A glutamate on a helix of the SKP1-like protein from Solanaceae stands out in this binding site: it is a charged residue beside a greasy patch formed by an isoleucine, a threonine and a methionine. Nearby runs a strand with a phenylalanine set among acidic residues. The binder is a nanobody of 118 residues.

Target sequence: MASTTEQKKMLILKSSNGDEFEIEESVAVQSITIKNMVEDDYTIIPLPNVDTQTLIKITEYMMKHAVEKTNTNEEEIETFDKEFVNGKSYRDLFELILAANYLDIKDLLDLLCQSIADRIKNKSANAVKKIFNITSDYSTEEEEEKIQVSERQSEGSQHFQSLSEIAR

Starting nanobody: EVQLVESGGGLVQPGGSLTLSCAASGFTFSLYHMAWYRQAPGKKRELVAGVDSDGGTEYMDSVKGRFTISRDNAKNSVYLQMNSLRAEDTAVYYCAARLLGLLTYAYWGQGTLVTVSS

Co-folded model of the target and the binder:
Amino acid sequence: MASTTEQKKMLILKSSNGDEFEIEESVAVQSITIKNMVEDDYTIIPLPNVDTQTLIKITEYMMKHAVEKTNTNEEEIETFDKEFVNGKSYRDLFELILAANYLDIKDLLDLLCQSIADRIKNKSANAVKKIFNITSDYSTEEEEEKIQVSERQSEGSQHFQSLSEIAR
Amino acid sequence: EVQLVESGGGLVQPGGSLTLSCAASGFTFSLYHMAWYRQAPGKKRELVAGVDSDGGTEYMDSVKGRFTISRDNAKNSVYLQMNSLRAEDTAVYYCAARLLGLLTYAYWGQGTLVTVSS
Repeated sequence: MASTTEQKKMLILKSSNGDEFEIEESVAVQSITIKNMVEDDYTIIPLPNVDTQTLIKITEYMMKHAVEKTNTNEEEIETFDKEFVNGKSYRDLFELILAANYLDIKDLLDLLCQSIADRIKNKSANAVKKIFNITSDYSTEEEEEKIQVSERQSEGSQHFQSLSEIAR
Repeated sequence: EVQLVESGGGLVQPGGSLTLSCAASGFTFSLYHMAWYRQAPGKKRELVAGVDSDGGTEYMDSVKGRFTISRDNAKNSVYLQMNSLRAEDTAVYYCAARLLGLLTYAYWGQGTLVTVSS
């Protein structure tokens, strides 16, 4: 009886940029990483691998998916999920994948990976390799140079001109 | 992707009224606190009114009783009804959004100009 009156425990999530997010524990434990820290009596949870913009997107996902919070039908959740991934670049999706993996949010990770799979299913092997090389290797100058050359070659003159126009 | 588009600004006489509107897209509107800020030339941006996700409101002292903020989650829109306008209300008005639980506003509109000629 007493436990049912004390349900709104709040946590503070702290992004790599130092921004703080106040969130209900019941929402945040969709992340197994956060759940484990809560079980270790943390109430302020530093997330040094997740920047503020990424954490905003992940928090929005978790809030929408919380059963207690949304009380929504499956159609509304499905529409949210489609909109959540729609319009994001491969780079954005891969950044979210890294964060979802670090936070161990399985349903989000599955959604993001499925979005990538859907986008690449009709692309050539070279296009797929280019997509994965761009997002998987930021630490070597040689790989970055290969990515840049591949982008110029695969995009053609019209698309390359468009990108060059934006970049100037 | 995220857009906040203000409308309804214009020129009005002192004592007049205007309604500002802000249409939001690109985020789950019901999870966000919405606010109107304003900035007069040479002054810092200041909070005018805010409405949280549950409909709770707040106002700066100088606009209480004259301005009313409201939201319509079905239309992803927030409104500012401005009555009894004064020359000191002249400013660019900005719509702003922050996710529930976050202390800083993540998204800002381009602003709409309100001019109250004395």

Numbering runs sequentially along each chain and follows no antibody scheme. The glutamate is target Glu60. In the nanobody's first binding loop, CDR1, Thr28 hydrogen-bonds to it, while Leu31 rests against it and target Met63. In the third loop, CDR3, Leu99 meets target Ile56 and Thr59, Leu102 meets target Phe21 and Ile56, and Gly101 pairs with the backbone of target Glu22.

All structures and binding effects here come from computation rather than measurement. Each variant carries one nanobody mutation and is compared with the incumbent, the best design so far.

If Leu102Tyr is the only difference from the starting design, does binding stay the same?

Result: No, it is predicted to decrease. Leu102 bridges the target's strand and helix by touching Phe21 and Ile56, whereas the tyrosine variant cannot be placed reliably. A rigid ring with a polar tip may fit this greasy junction less well than leucine does.

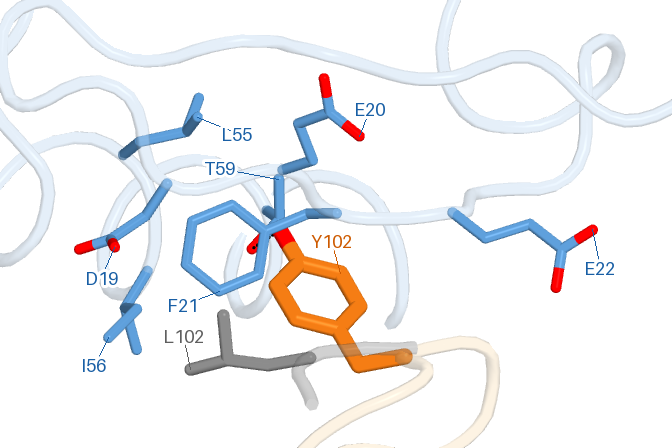
Leu102Tyr, with the old side chain in gray, the new one in orange and target residues, including Phe21 and Ile56, in blue. Here and below, any dashes link polar atoms that lie close in one sampled model; the description keeps to bonds found in a majority of the models.

Is Leu99Glu likely to strengthen binding?

Result: No, it is predicted to weaken it greatly. Leu99 lies against target Ile56 and Thr59, and with glutamate no dependable arrangement emerges. Burying a charge on that patch is probably costly, especially with the acidic target Glu60 nearby.

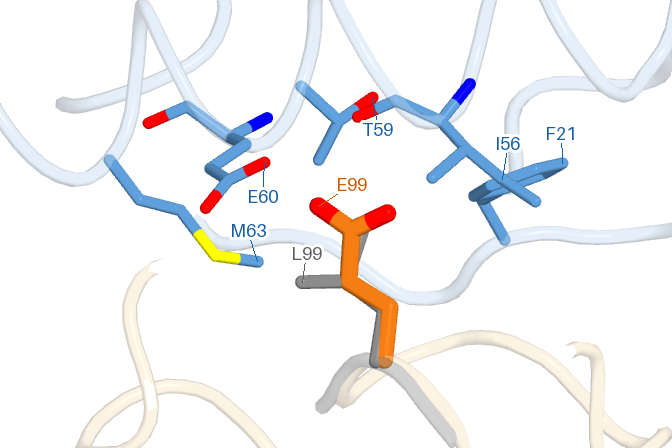
Leu99Glu overlaid on the earlier design's pose, with target Ile56, Thr59 and Glu60.

What happens to binding if we go with Leu31Val?

Result: Predicted binding gets much weaker. Leu31 reaches target Glu60 and Met63, but the valine variant has no clear position on the target. Valine is also hydrophobic, yet it is shorter and branches next to the backbone, so it may fall short of the helix.

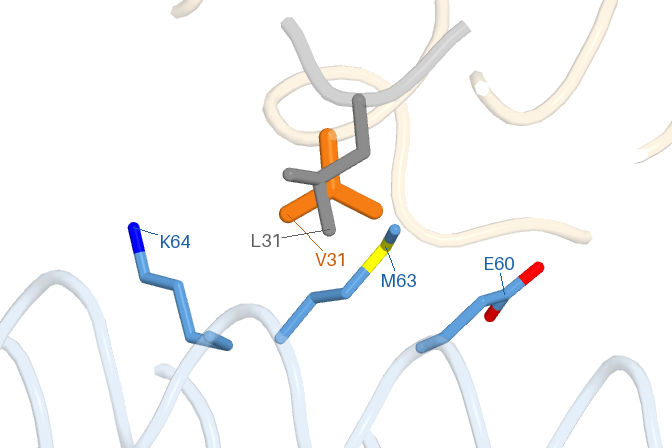
Leu31Val beside target Glu60, Met63 and Lys64.

Is Leu102Phe a neutral change as far as binding goes?

Result: No, it is computed to be detrimental. Leucine's contacts with target Phe21 and Ile56 give way to an uncertain placement. Since phenylalanine lacks tyrosine's hydroxyl and still loses, the ring's size or shape is the likelier problem in both variants.

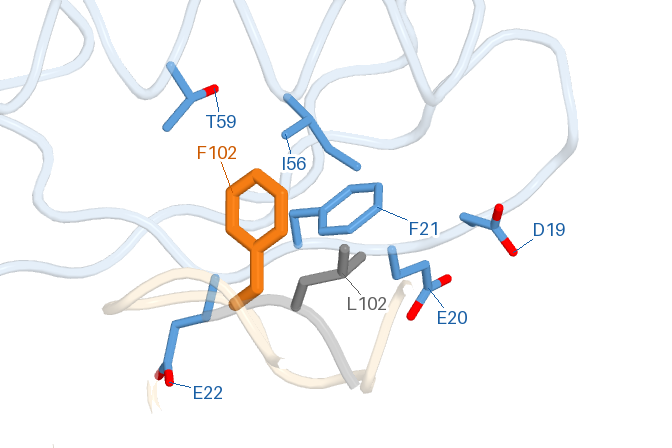
Leu102Phe with target Phe21, Ile56 and their neighbors.

True or false: the Gly101Pro variant binds the target less tightly than the incumbent does.

Result: True, it is expected to bind far less tightly. Gly101 shares a backbone hydrogen bond with target Glu22, and the proline variant yields no trustworthy complex. Proline has no amide hydrogen and restricts the backbone's angles, either of which could spoil pairing with a strand.

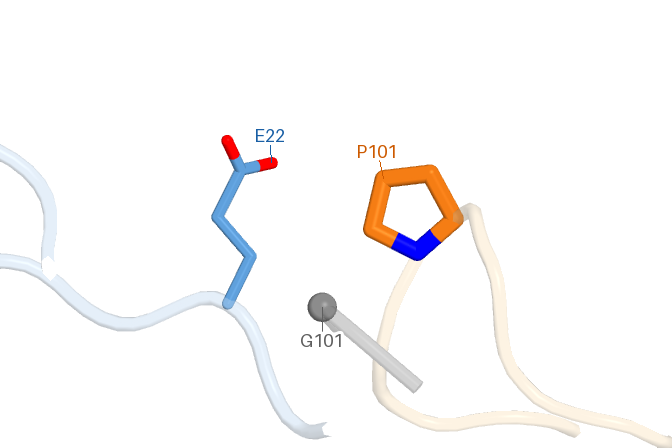
Gly101Pro superimposed on the earlier design's pose, next to target Glu22.

If Leu103Tyr is all that changes, does binding hold steady?

Result: No, predicted binding falls sharply. Leu103 only grazes target Glu20, yet the tyrosine variant cannot be positioned with confidence. So light a contact does not explain so large a loss; an effect on the loop's shape is one possibility.

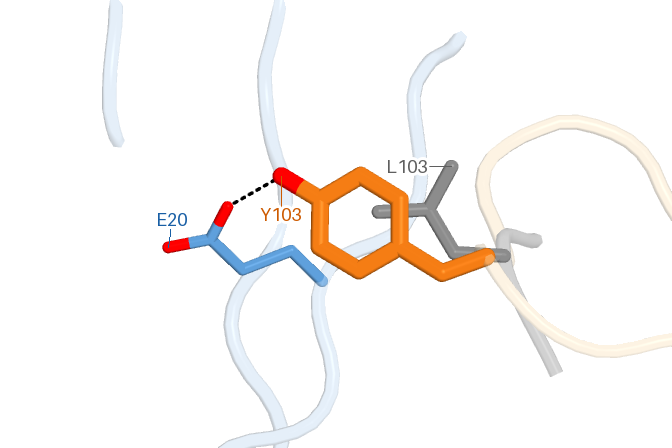
Leu103Tyr near target Glu20.

Is Tyr32Ser likely to tighten binding?

Result: No, modelled binding is much weaker. Tyr32 brushes target Ile56 and Glu60, and with serine the nanobody's placement becomes doubtful. The ring may fill space or support the neighboring loops in a way that a small polar side chain cannot.

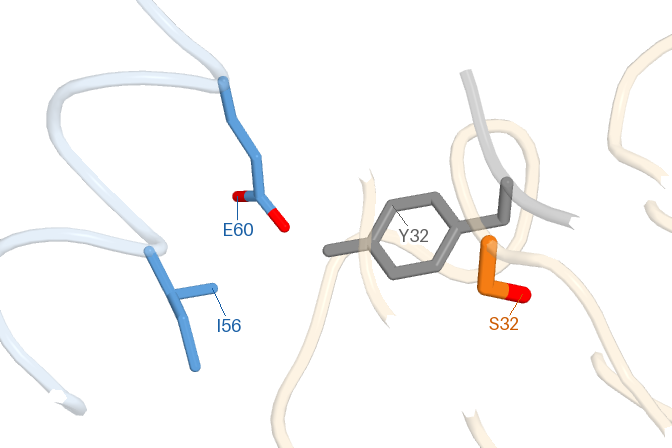
Tyr32Ser opposite target Ile56 and Glu60.

What does Leu99Ser do to binding?

Result: It weakens greatly in the prediction. Leucine's fit against target Ile56 and Thr59 has no reliable counterpart in the variant. Uncharged serine fails as glutamate does, which suggests that losing hydrophobic bulk is damaging in itself.

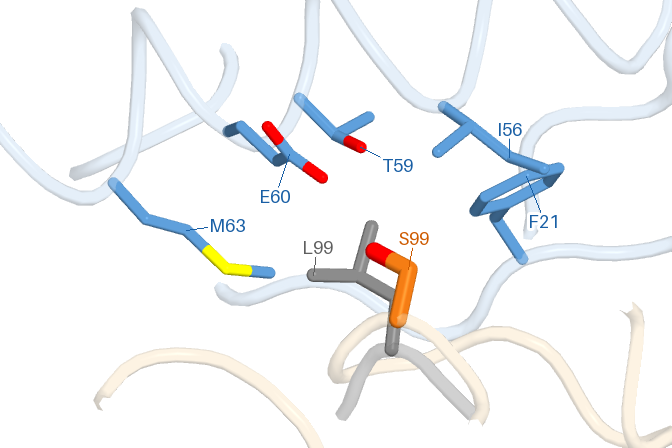
Leu99Ser among target Phe21, Ile56, Thr59, Glu60 and Met63.

Is Leu31Phe neutral for binding?

Result: No, it is predicted to be beneficial. Phe31 keeps leucine's contacts with target Glu60 and Met63 and extends to Lys64. Glutamate and lysine have hydrocarbon stems beneath their charged tips, and a flat ring plausibly covers these better. This variant becomes the incumbent.

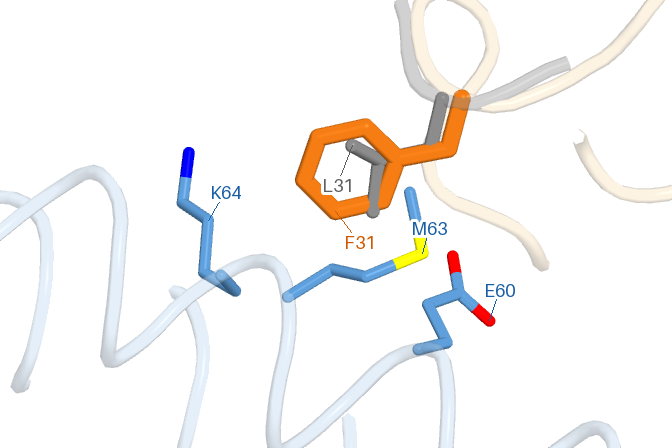
Leu31Phe alongside target Glu60, Met63 and Lys64.

True or false: adding Gly101Ile loosens the incumbent's hold on the target.

Result: True, and the predicted loss is large. Glycine's backbone bond to target Glu22 can no longer be confirmed, because the complex is poorly defined. Isoleucine has the amide hydrogen that proline lacks, so the two failures together point to a need for glycine's small size or flexibility.

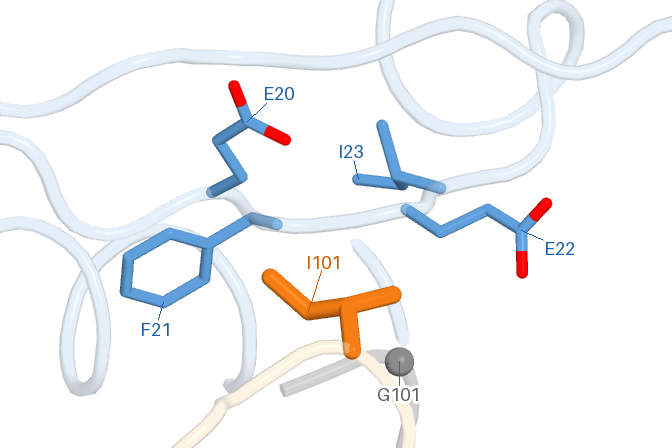
Gly101Ile overlaid on the earlier design's pose, with target Glu20 through Ile23.

With Tyr32Phe as the only difference from the incumbent, does binding remain the same?

Result: No, it is expected to increase. In the incumbent, Tyr32 leans on target Glu60, whereas Phe32 settles against Ile56. Dropping the hydroxyl probably suits that nonpolar neighbor while preserving the ring that serine lacks. Phe32 is carried forward along with Phe31.

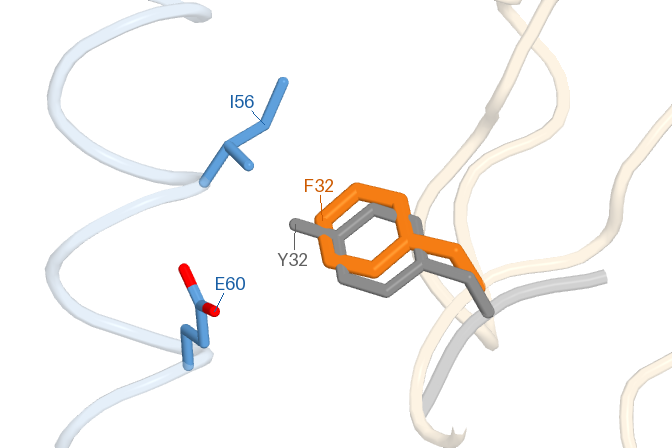
Tyr32Phe beside target Ile56 and Glu60.

Is Phe31Trp likely to strengthen binding?

Result: No, computed binding drops steeply. Phe31 spans target Glu60, Met63 and Lys64, while the tryptophan variant finds no convincing fit. The double ring may be too bulky, so the gain from leucine to phenylalanine is no general rule that bigger is better.

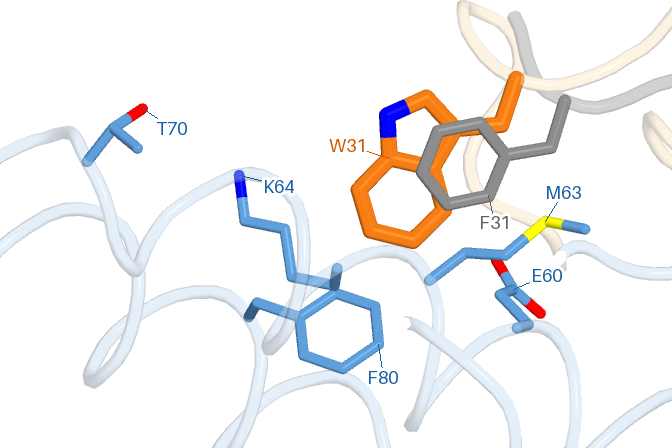
Phe31Trp with target Glu60, Met63, Lys64, Thr70 and Phe80.

What happens to binding with Tyr107Asn?

Result: It is predicted to get much weaker. Tyr107, in CDR3, presses against target Ile56, and the asparagine variant has no well-defined bound position. A short polar amide probably cannot cover the isoleucine as a broad ring does.

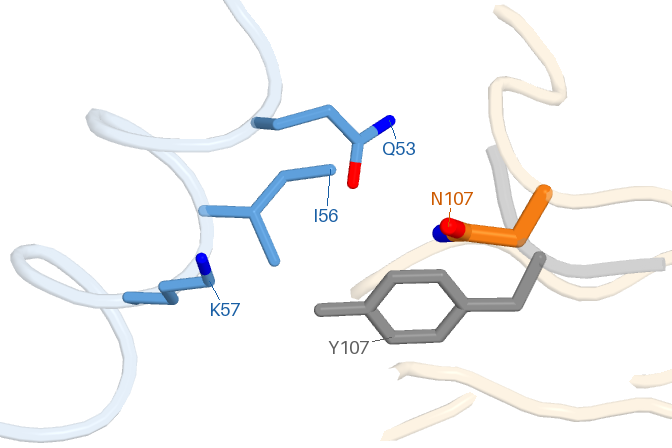
Tyr107Asn near target Gln53, Ile56 and Lys57.

Is Thr28Ser a neutral change?

Result: No, it is strongly detrimental in the prediction. Ser28 still touches target Glu60 and keeps both the backbone and side-chain hydrogen bonds to it. However, the nanobody shifts, and its Phe31 loses contact with Glu60. Nanobody Glu1 also moves away from the like-charged target Asp92, which does not rescue the variant. Threonine's methyl group may help hold CDR1 in position.

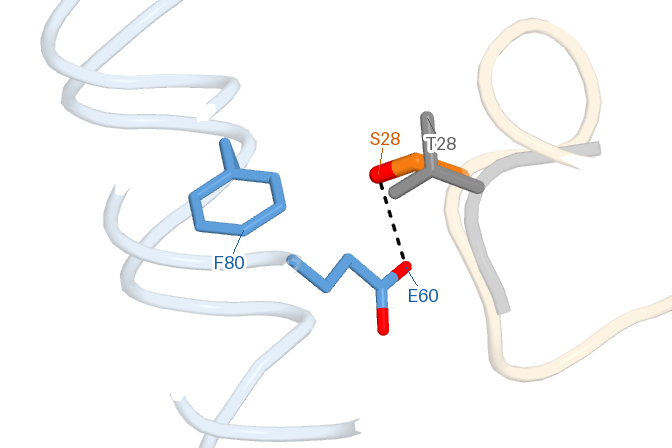
Thr28Ser with target Glu60 and Phe80.

True or false: the Phe31Ser variant binds less tightly than the incumbent.

Result: True, its modelled binding is far weaker. The ring that lies across target Glu60, Met63 and Lys64 is gone, and the resulting complex is uncertain. Like valine, serine is probably too short to cover this stretch of helix, and it is polar besides.

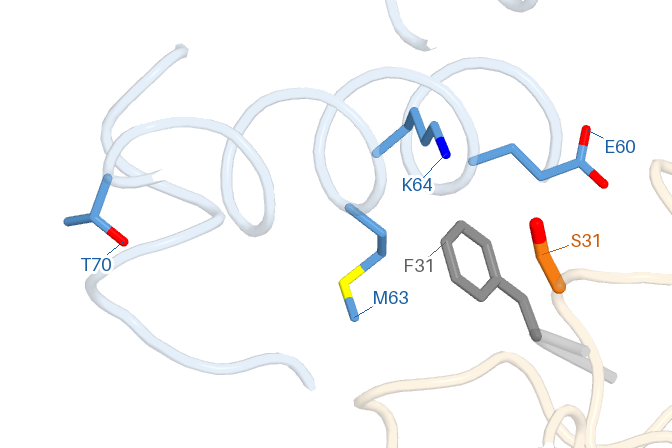
Phe31Ser beside target Glu60, Met63, Lys64 and Thr70.

If Leu100Val is the sole change to the incumbent, is binding unaffected?

Result: No, it is predicted to increase, and the mutation is kept. Leu100, in CDR3, rests on target Met63, whereas Val100 only skims Glu22, so direct contacts do not explain the gain. Valine may favor a better loop shape. The close approach of nanobody Glu1 to target Asp92 also disappears, which could ease repulsion, although the same happens in the much weaker Thr28Ser variant.

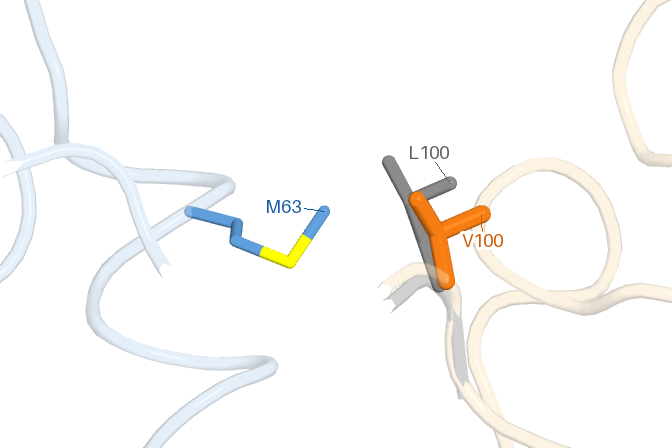
Leu100Val with target Met63.

The best design of the series combines Leu31Phe, Tyr32Phe and Leu100Val. It ranks far above the start in predicted binding, and its interface is modelled with confidence.

Final nanobody: EVQLVESGGGLVQPGGSLTLSCAASGFTFSFFHMAWYRQAPGKKRELVAGVDSDGGTEYMDSVKGRFTISRDNAKNSVYLQMNSLRAEDTAVYYCAARLVGLLTYAYWGQGTLVTVSS

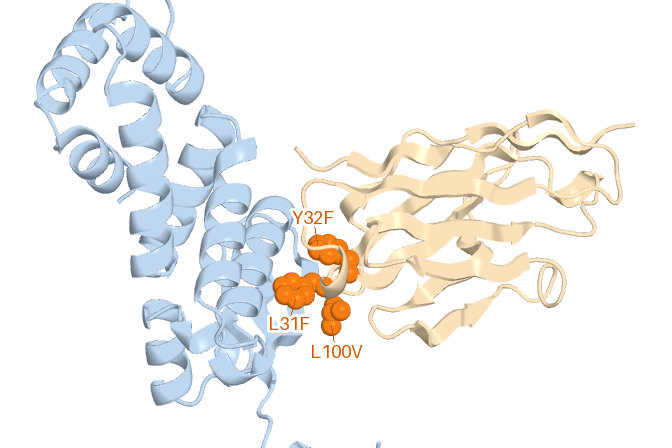
The whole final complex, with the target in pale blue, the nanobody in pale orange and the side chains that differ from the start as orange spheres.

Against this target, the predictions favor well-sized hydrophobic side chains along the helix, flanked by hydrogen bonds. In CDR1, that means threonine at 28 to bond with target Glu60, phenylalanine at 31 to span Glu60, Met63 and Lys64, and phenylalanine at 32, which touches both Ile56 and Glu60 in the final complex.

In CDR3, they favor leucines at 99 and 102 against target Phe21 and Ile56, tyrosine at 107 over Ile56, and glycine at 101 to pair with the backbone of Glu22. Valine is preferred to leucine at 100, and leucine to tyrosine at 103, for reasons the contacts leave open. Nanobody Thr104 and Glu1 add hydrogen bonds to target Asp19 and Gly87 respectively, though no variant tests them.

The changes to avoid, according to the predictions, are small polar residues at nanobody positions 31, 32, 99 and 107, a negative charge at 99, aromatic rings at 102, and proline or a bulky side chain at 101. Even close relatives can be costly: serine at 28, and valine or tryptophan at 31, preserve the general chemistry yet lose much of the predicted binding.